The target is an ABM domain-containing protein from the SAR202 cluster.

Target sequence, possibly a single domain: MAHVLVKFSVESYAKWRPMFNANESFRAQAGCQSAQVFRDGNNPFEILVLFEWDELENARKFSTSPELKAAMEESGVKGEAQFNFLHEV

Starting minibinder: SASAEFFRVRRVAREAAERVLRRRGGPDFELFARLVAMLIALTSRRRLIREPLEEAVERIAREVRRSGLPVDPRHRRFLREVLRIVKRELRR

Backbone model:
């Protein structure tokens, strides 16, 4: 089980969250097992998501997919997302 | 390819949703239209063509509600119009 922590800014949480939810099955088909969503405690436009993935390689492939890039743009994600690919220690 | 098919369905769905949005107007439908287009894009072309219209409306409406947005009769009517266009375009 691998983890990925992703940080990004959104134009609007209310706009972003339903679009994020709609992509759940798409992520699951790629190997995503779960997602836990956080808003930054000081900046409500900053989102962090802690994902569990079956394998880190699948997460890396998904992170660079054109489909994900299109989905993030449609959801109102601003700028580049920061990905941290993690192994539990 | 699976990616090419995804982007074709996505393009058709976005154009259909935008067309219906222009007719019905209002900022209250902008997010709904985007969400509907995305949910349609995540459905295979084969299913979109073969699934009866009213079954597709109810399935997508259920997914919209599951995603966190309300669906009233106006939303359902909007969605039906979008799906009607999408089904027609994908059969070409």
């Amino acid at each position: 089980m691998a983890h990925v922590l992703v940080k990004f800014s959104v134009e609007s949480y209310a706009k972003w969250r339903p679009m994020f939810n709609a992509n759940e099955s798409f992520r699951a088909q790629a190997g995503c097992q779960s997602a836990q969503v956080f808003r930054d405690g000081n900046n409500p436009f900053e989102i962090l998501v802690l994902f569990e993935w079956d394998e880190l390689e699948n997460a890396r492939k998904f992170s660079t997919s054109p489909e994900l890039k299109a989905a993030m743009e449609e959801s109102g994600v601003k700028g580049e997302a920061q990905f941290n690919f993690l192994h539990e220690v | 390819s699976a990616s090419a098919e995804f982007f074709r369905v996505r393009r058709v769905a976005r154009e259909a949703a935008e067309r219906v949005l222009r007719r019905r107007g209002g900022p209250d439908f902008e997010l709904f239209a985007r969400l509907v287009a995305m949910l349609i894009a995540l459905t295979s072309r084969r299913r979109l063509i073969r699934e009866p219209l009213e079954e597709a409306v109810e399935r997508i409406a259920r997914e919209v509600r599951r995603s966190g947005l309300p669906v009233d009769p106006r939303h359902r009517r909007f969605l039906r119009e979008v799906l009607r266009i999408v089904k027609r375009e994908l059969r070409r």

All structures and outcomes here were computed rather than measured, with each change judged by how a predictive model scored the interface.

The first step changed the binder's leucine 69 to phenylalanine, in a loop where leucine rested on the target's Pro18. The change was predicted to be harmless but brought no gain, so the starting design remained the incumbent. Phe69 made no steady contact with the target, suggesting that this side chain's contact with Pro18 was dispensable.

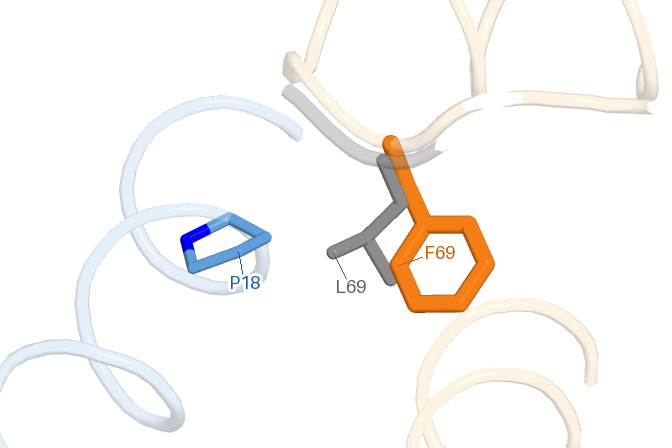
Leucine 69 to phenylalanine near the target's Pro18, with the old side chain gray, the new one orange and target residues blue. The close-ups each come from a single predicted structure, whose polar contacts are dashed; the text follows the consensus of the predictions, so the two can differ.

Step 2 changed leucine 31 to arginine in the binder's second helix, where leucine lay against the target's Lys15. The variant was far inferior by the score and was discarded. The model could not place it reliably. A positive charge beside Lys15, which already had the binder's Arg34 nearby, may have been repelled.

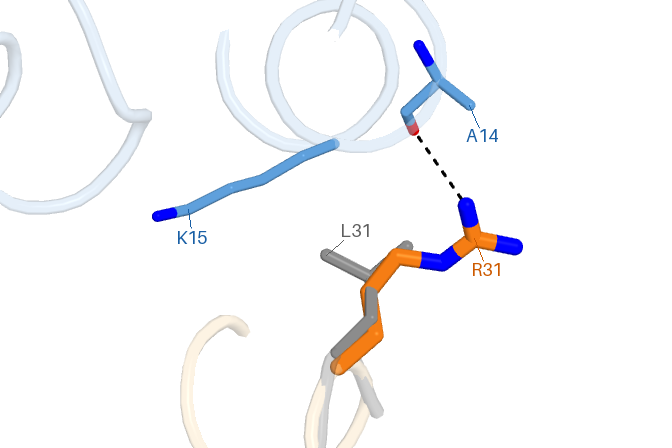
Leucine 31 to arginine, with the target's Ala14 and Lys15.

Step 3 changed leucine 42 to glutamine, farther along that helix. Leucine had touched the target's Asn23 and Phe26. This was predicted to strengthen binding, and the variant became the incumbent. Gln42 formed a hydrogen bond with Asn23, whose polar amide probably suited another amide better than a hydrocarbon. The binder's Leu31 also reached the target's Met19, and its Arg34 no longer sat close to Lys15.

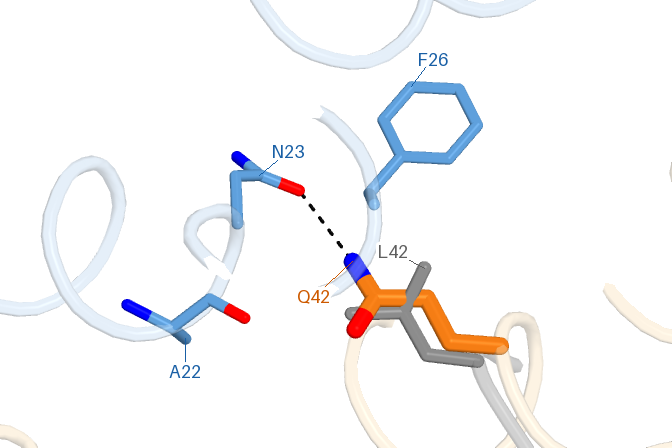
Leucine 42 to glutamine, with the target's Ala22, Asn23 and Phe26.

Step 4 changed the binder's leucine 69 to asparagine, again at the contact with the target's Pro18. The result was a predicted loss, and leucine stayed. Asn69 only grazed Pro18, and contacts shifted elsewhere, with the binder's Ser3 losing its hydrogen bond to the target's Glu67. Since phenylalanine had given up Pro18 at no cost, the loop may simply have favored a hydrophobic residue.

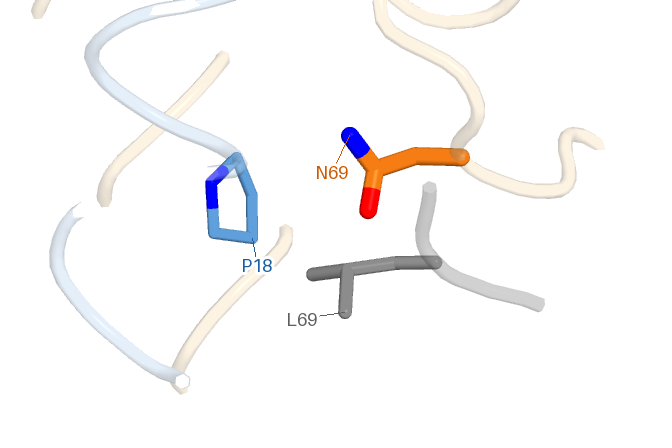
Leucine 69 to asparagine, beside the target's Pro18.

Step 5 combined arginine 10 to valine with arginine 34 to methionine. The binder's Arg10 had touched the target's Ala70 and formed a salt bridge with Glu74, while Arg34 lay on the target's Met19. The pair was predicted to be very harmful and was dropped. No trustworthy arrangement of the complex emerged. Removing the salt bridge was a plausible cause, although either change could have been responsible.

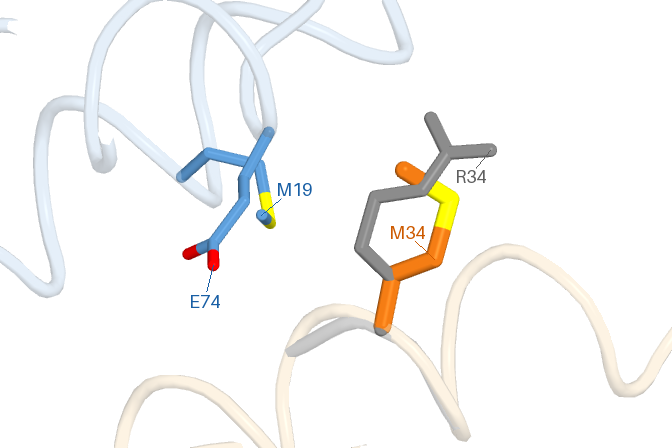
Arginine 34 to methionine, laid onto the earlier design's pose, with the target's Met19 and Glu74.

Step 6 changed phenylalanine 6 to tyrosine in the binder's first helix, where the ring leaned on the target's Glu67. The variant was superior by the score and took over as incumbent. Tyr6 kept the same contact. Its hydroxyl may have suited the charged surroundings, but no new hydrogen bond appeared to explain the gain.

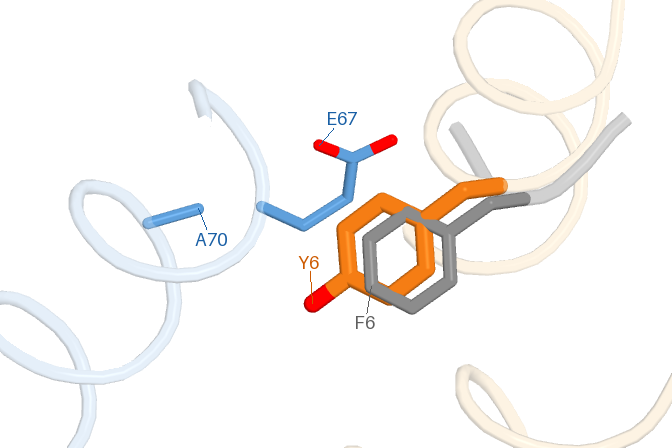
Phenylalanine 6 to tyrosine, with the target's Glu67 and Ala70.

Step 7 paired leucine 31 to tryptophan with arginine 66 to histidine. The binder's Leu31 had covered the target's Lys15 and Met19, and Arg66, in the fourth helix, had a salt bridge to the target's Glu24. A large predicted loss left the incumbent in place. The variant's position on the target was uncertain. Tryptophan may have been too bulky, or the mostly uncharged histidine a poor partner for glutamate.

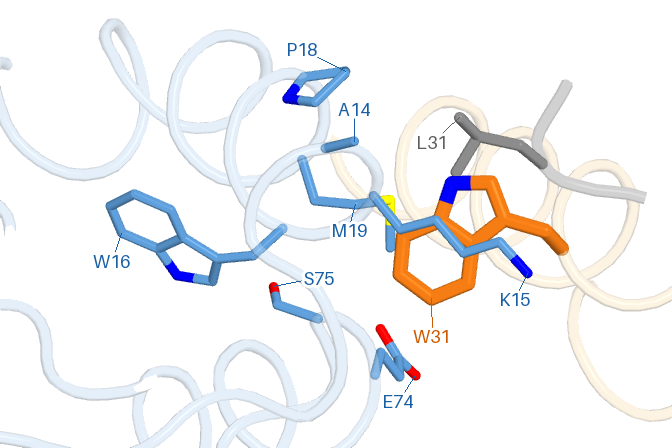
Leucine 31 to tryptophan, among target residues including Lys15, Pro18 and Met19.

Step 8 made two changes, serine 67 to leucine and arginine 77 to glutamate. The binder's Ser67 had sat against the target's Pro18 and Ala22, with its backbone hydrogen-bonded to Asn21. Arg77, in the fifth helix, had no lasting target contact. Together they were predicted to weaken binding sharply, and neither was kept. The model found no convincing fit. Leucine could have crowded a close approach, though the charge reversal might also have mattered.

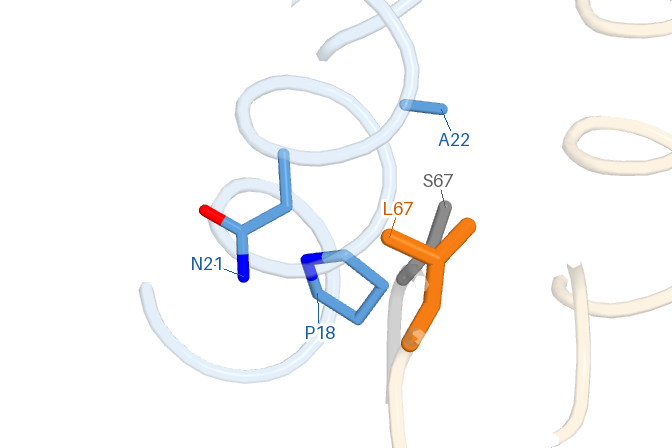
Serine 67 to leucine, with the target's Pro18, Asn21 and Ala22.

Step 9 joined arginine 14 to leucine with leucine 31 to phenylalanine. The binder's Arg14 had supplied a second salt bridge to the target's Glu74, and Leu31 had rested on Lys15 and Met19. By the score, the variant was much inferior, and it was set aside. Phe31 kept both contacts, but Leu14 scarcely reached Glu74. The binder shifted, and its first helix lost contacts with the target's Pro66 and Glu67. The salt bridge may have anchored that helix, or the larger ring may have displaced the binder.

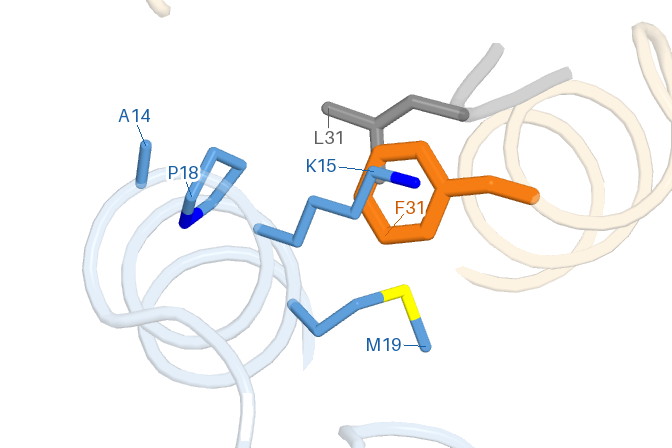
Leucine 31 to phenylalanine, with the target's Ala14, Lys15, Pro18 and Met19.

Step 10 changed methionine 38 to asparagine and glutamine 42 to valine. The binder's Met38 had spanned the target's Met19 and Ala71, while Gln42 hydrogen-bonded to Asn23 and touched Phe26. The combination was predicted to be strongly harmful and was rejected. Asn38 kept Met19 and took over the bond to Asn23 but lost Ala71, and Val42 touched only Phe26. The binder's Leu31 and Arg34 also let go of Met19, so the new bond apparently could not make up for the thinner nonpolar packing.

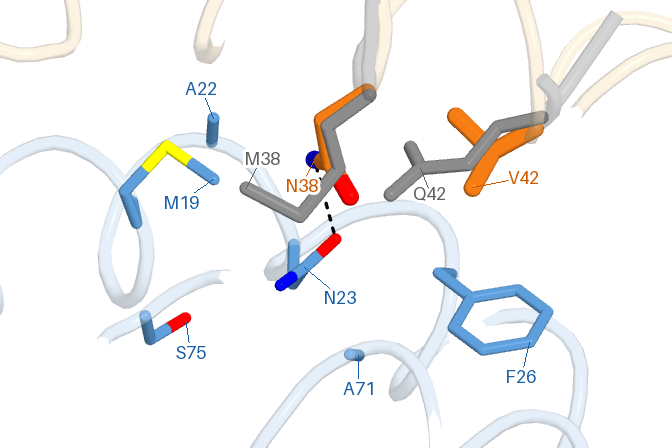
Methionine 38 to asparagine and glutamine 42 to valine, with target residues including Met19, Asn23, Phe26 and Ala71.

Step 11 changed the binder's serine 3 to arginine, where serine had hydrogen-bonded to the target's Glu67. This was predicted to weaken binding, so serine remained. Arg3 formed a salt bridge with Glu67 and touched Pro66, contacts that did not account for the loss. Perhaps immobilizing a long, flexible side chain cost more than the ion pair returned.

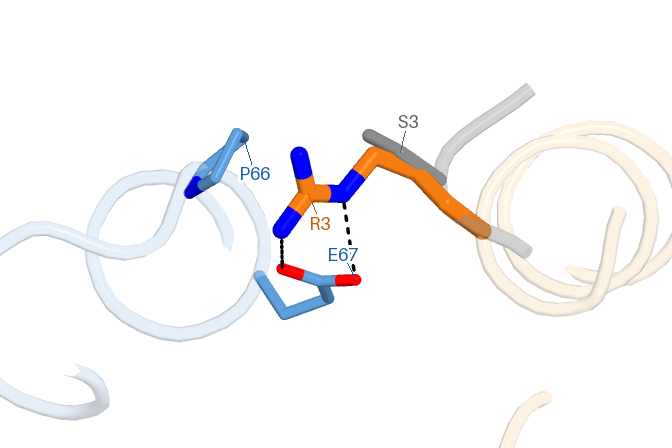
Serine 3 to arginine, with the target's Pro66 and Glu67.

Step 12 combined isoleucine 40 to leucine with serine 67 to alanine. The binder's Ile40 had no consistent target contact, whereas Ser67 met Pro18, Ala22 and Asn21. The pair gave a predicted gain, and both changes entered the incumbent. Leu40 stayed off the target, and Ala67 kept all of serine's contacts, since the bond to Asn21 came from the backbone. Both new residues generally favor helices, and alanine's methyl may have suited the nonpolar Pro18 and Ala22, but neither change was tested alone.

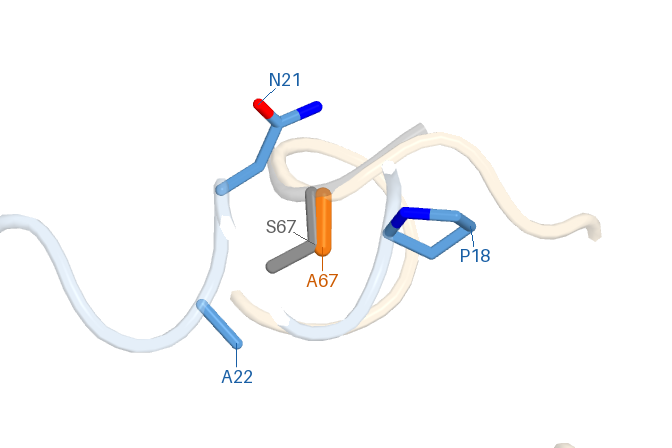
Serine 67 to alanine, with the target's Pro18, Asn21 and Ala22.

Step 13 changed arginine 45 to proline in the binder's third helix, where arginine had no regular partner on the target. The change was predicted to be helpful and was carried forward. Pro45 had no steady target contact either, but the binder's Gln42 gained a hydrogen bond to the backbone of the target's Ala22. Proline restricts backbone motion and may have helped position that nearby glutamine.

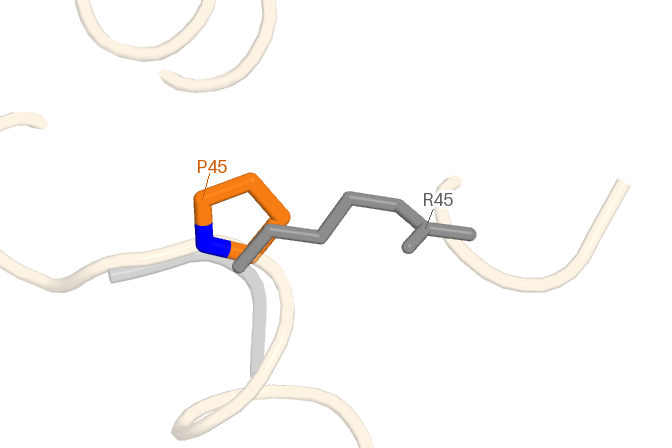
Arginine 45 to proline, with no target residue close enough to be drawn.

Step 14 changed the binder's tyrosine 6 to alanine. By then the ring lay against the target's Phe26 as well as Glu67. The variant proved far inferior by the score, and tyrosine was retained. The complex could no longer be modelled with confidence, probably because a methyl group could not fill the space that either aromatic ring had occupied.

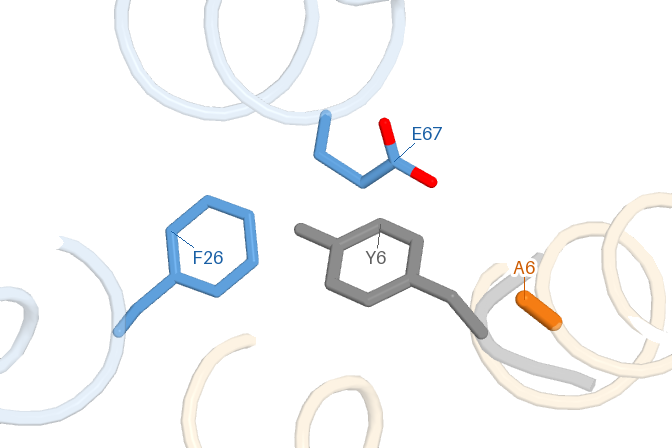
Tyrosine 6 to alanine, with the target's Phe26 and Glu67.

Step 15 paired arginine 14 to tyrosine with leucine 31 to isoleucine. The binder's Arg14 still had its salt bridge to the target's Glu74, and Leu31 its contacts with Lys15 and Met19. The predicted loss was large, and the incumbent stood. Tyr14 lay against Glu74 without pairing its charge, while Ile31 held Lys15 but missed Met19. Either loss could have driven the outcome.

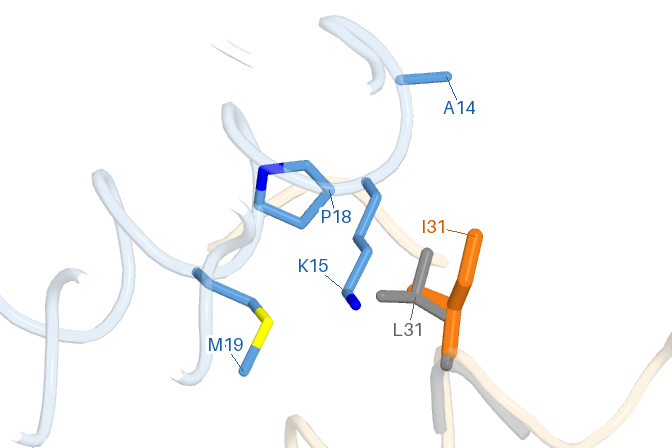
Leucine 31 to isoleucine, with the target's Ala14, Lys15, Pro18 and Met19.

Step 16 changed the binder's leucine 35 to isoleucine, where leucine nestled against the target's Pro18 and Met19. The variant was about level by the score and was not adopted. Ile35 preserved both contacts, suggesting that this spot accepted either shape of a similarly sized hydrophobic side chain.

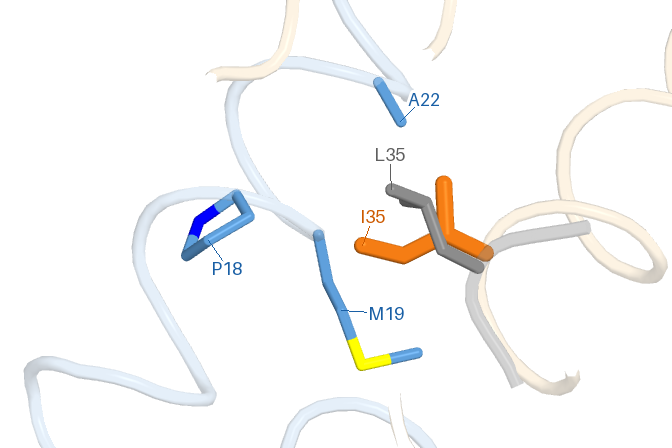
Leucine 35 to isoleucine, with the target's Pro18, Met19 and Ala22.

The best design carried phenylalanine 6 to tyrosine, isoleucine 40 to leucine, leucine 42 to glutamine, arginine 45 to proline and serine 67 to alanine. It was far superior to the start by the score, and its interface was predicted with confidence.

Final sequence: SASAEYFRVRRVAREAAERVLRRRGGPDFELFARLVAMLLAQTSPRRLIREPLEEAVERIAREVRRAGLPVDPRHRRFLREVLRIVKRELRR

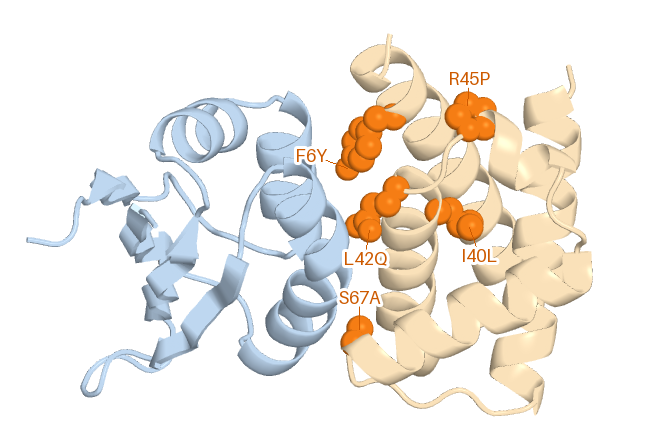
The whole final complex, with the target pale blue, the binder pale orange and side chains that differ from the start as orange spheres.

Against this target, the predictions favored a mostly nonpolar second helix, with the binder's Leu31, Leu35 or Ile35, Met38 and Leu39 covering the target's surface around Pro18, Met19 and Ala22. They preferred glutamine at binder position 42, facing the target's Asn23. On the first helix they favored an aromatic ring at 6, ideally tyrosine, and serine over arginine at 3, both meeting the target's Glu67. The binder's Phe7, never varied, covered the target's Pro66 and Ala70. Arginines at 10 and 14 appeared worth keeping for the target's Glu74, although they were only replaced alongside other changes. The best design also had a small residue at 67, a hydrophobic one at 69 and, off the interface, proline at 45.

The predictions argued against arginine at binder position 31, alanine at 6 and asparagine at 69. With less certainty, because the changes came in pairs, they also discouraged other replacements for Leu31, a bulky residue at 67, shorter side chains at 38 and 42, and leaving the target's Glu74 without either of its positive partners.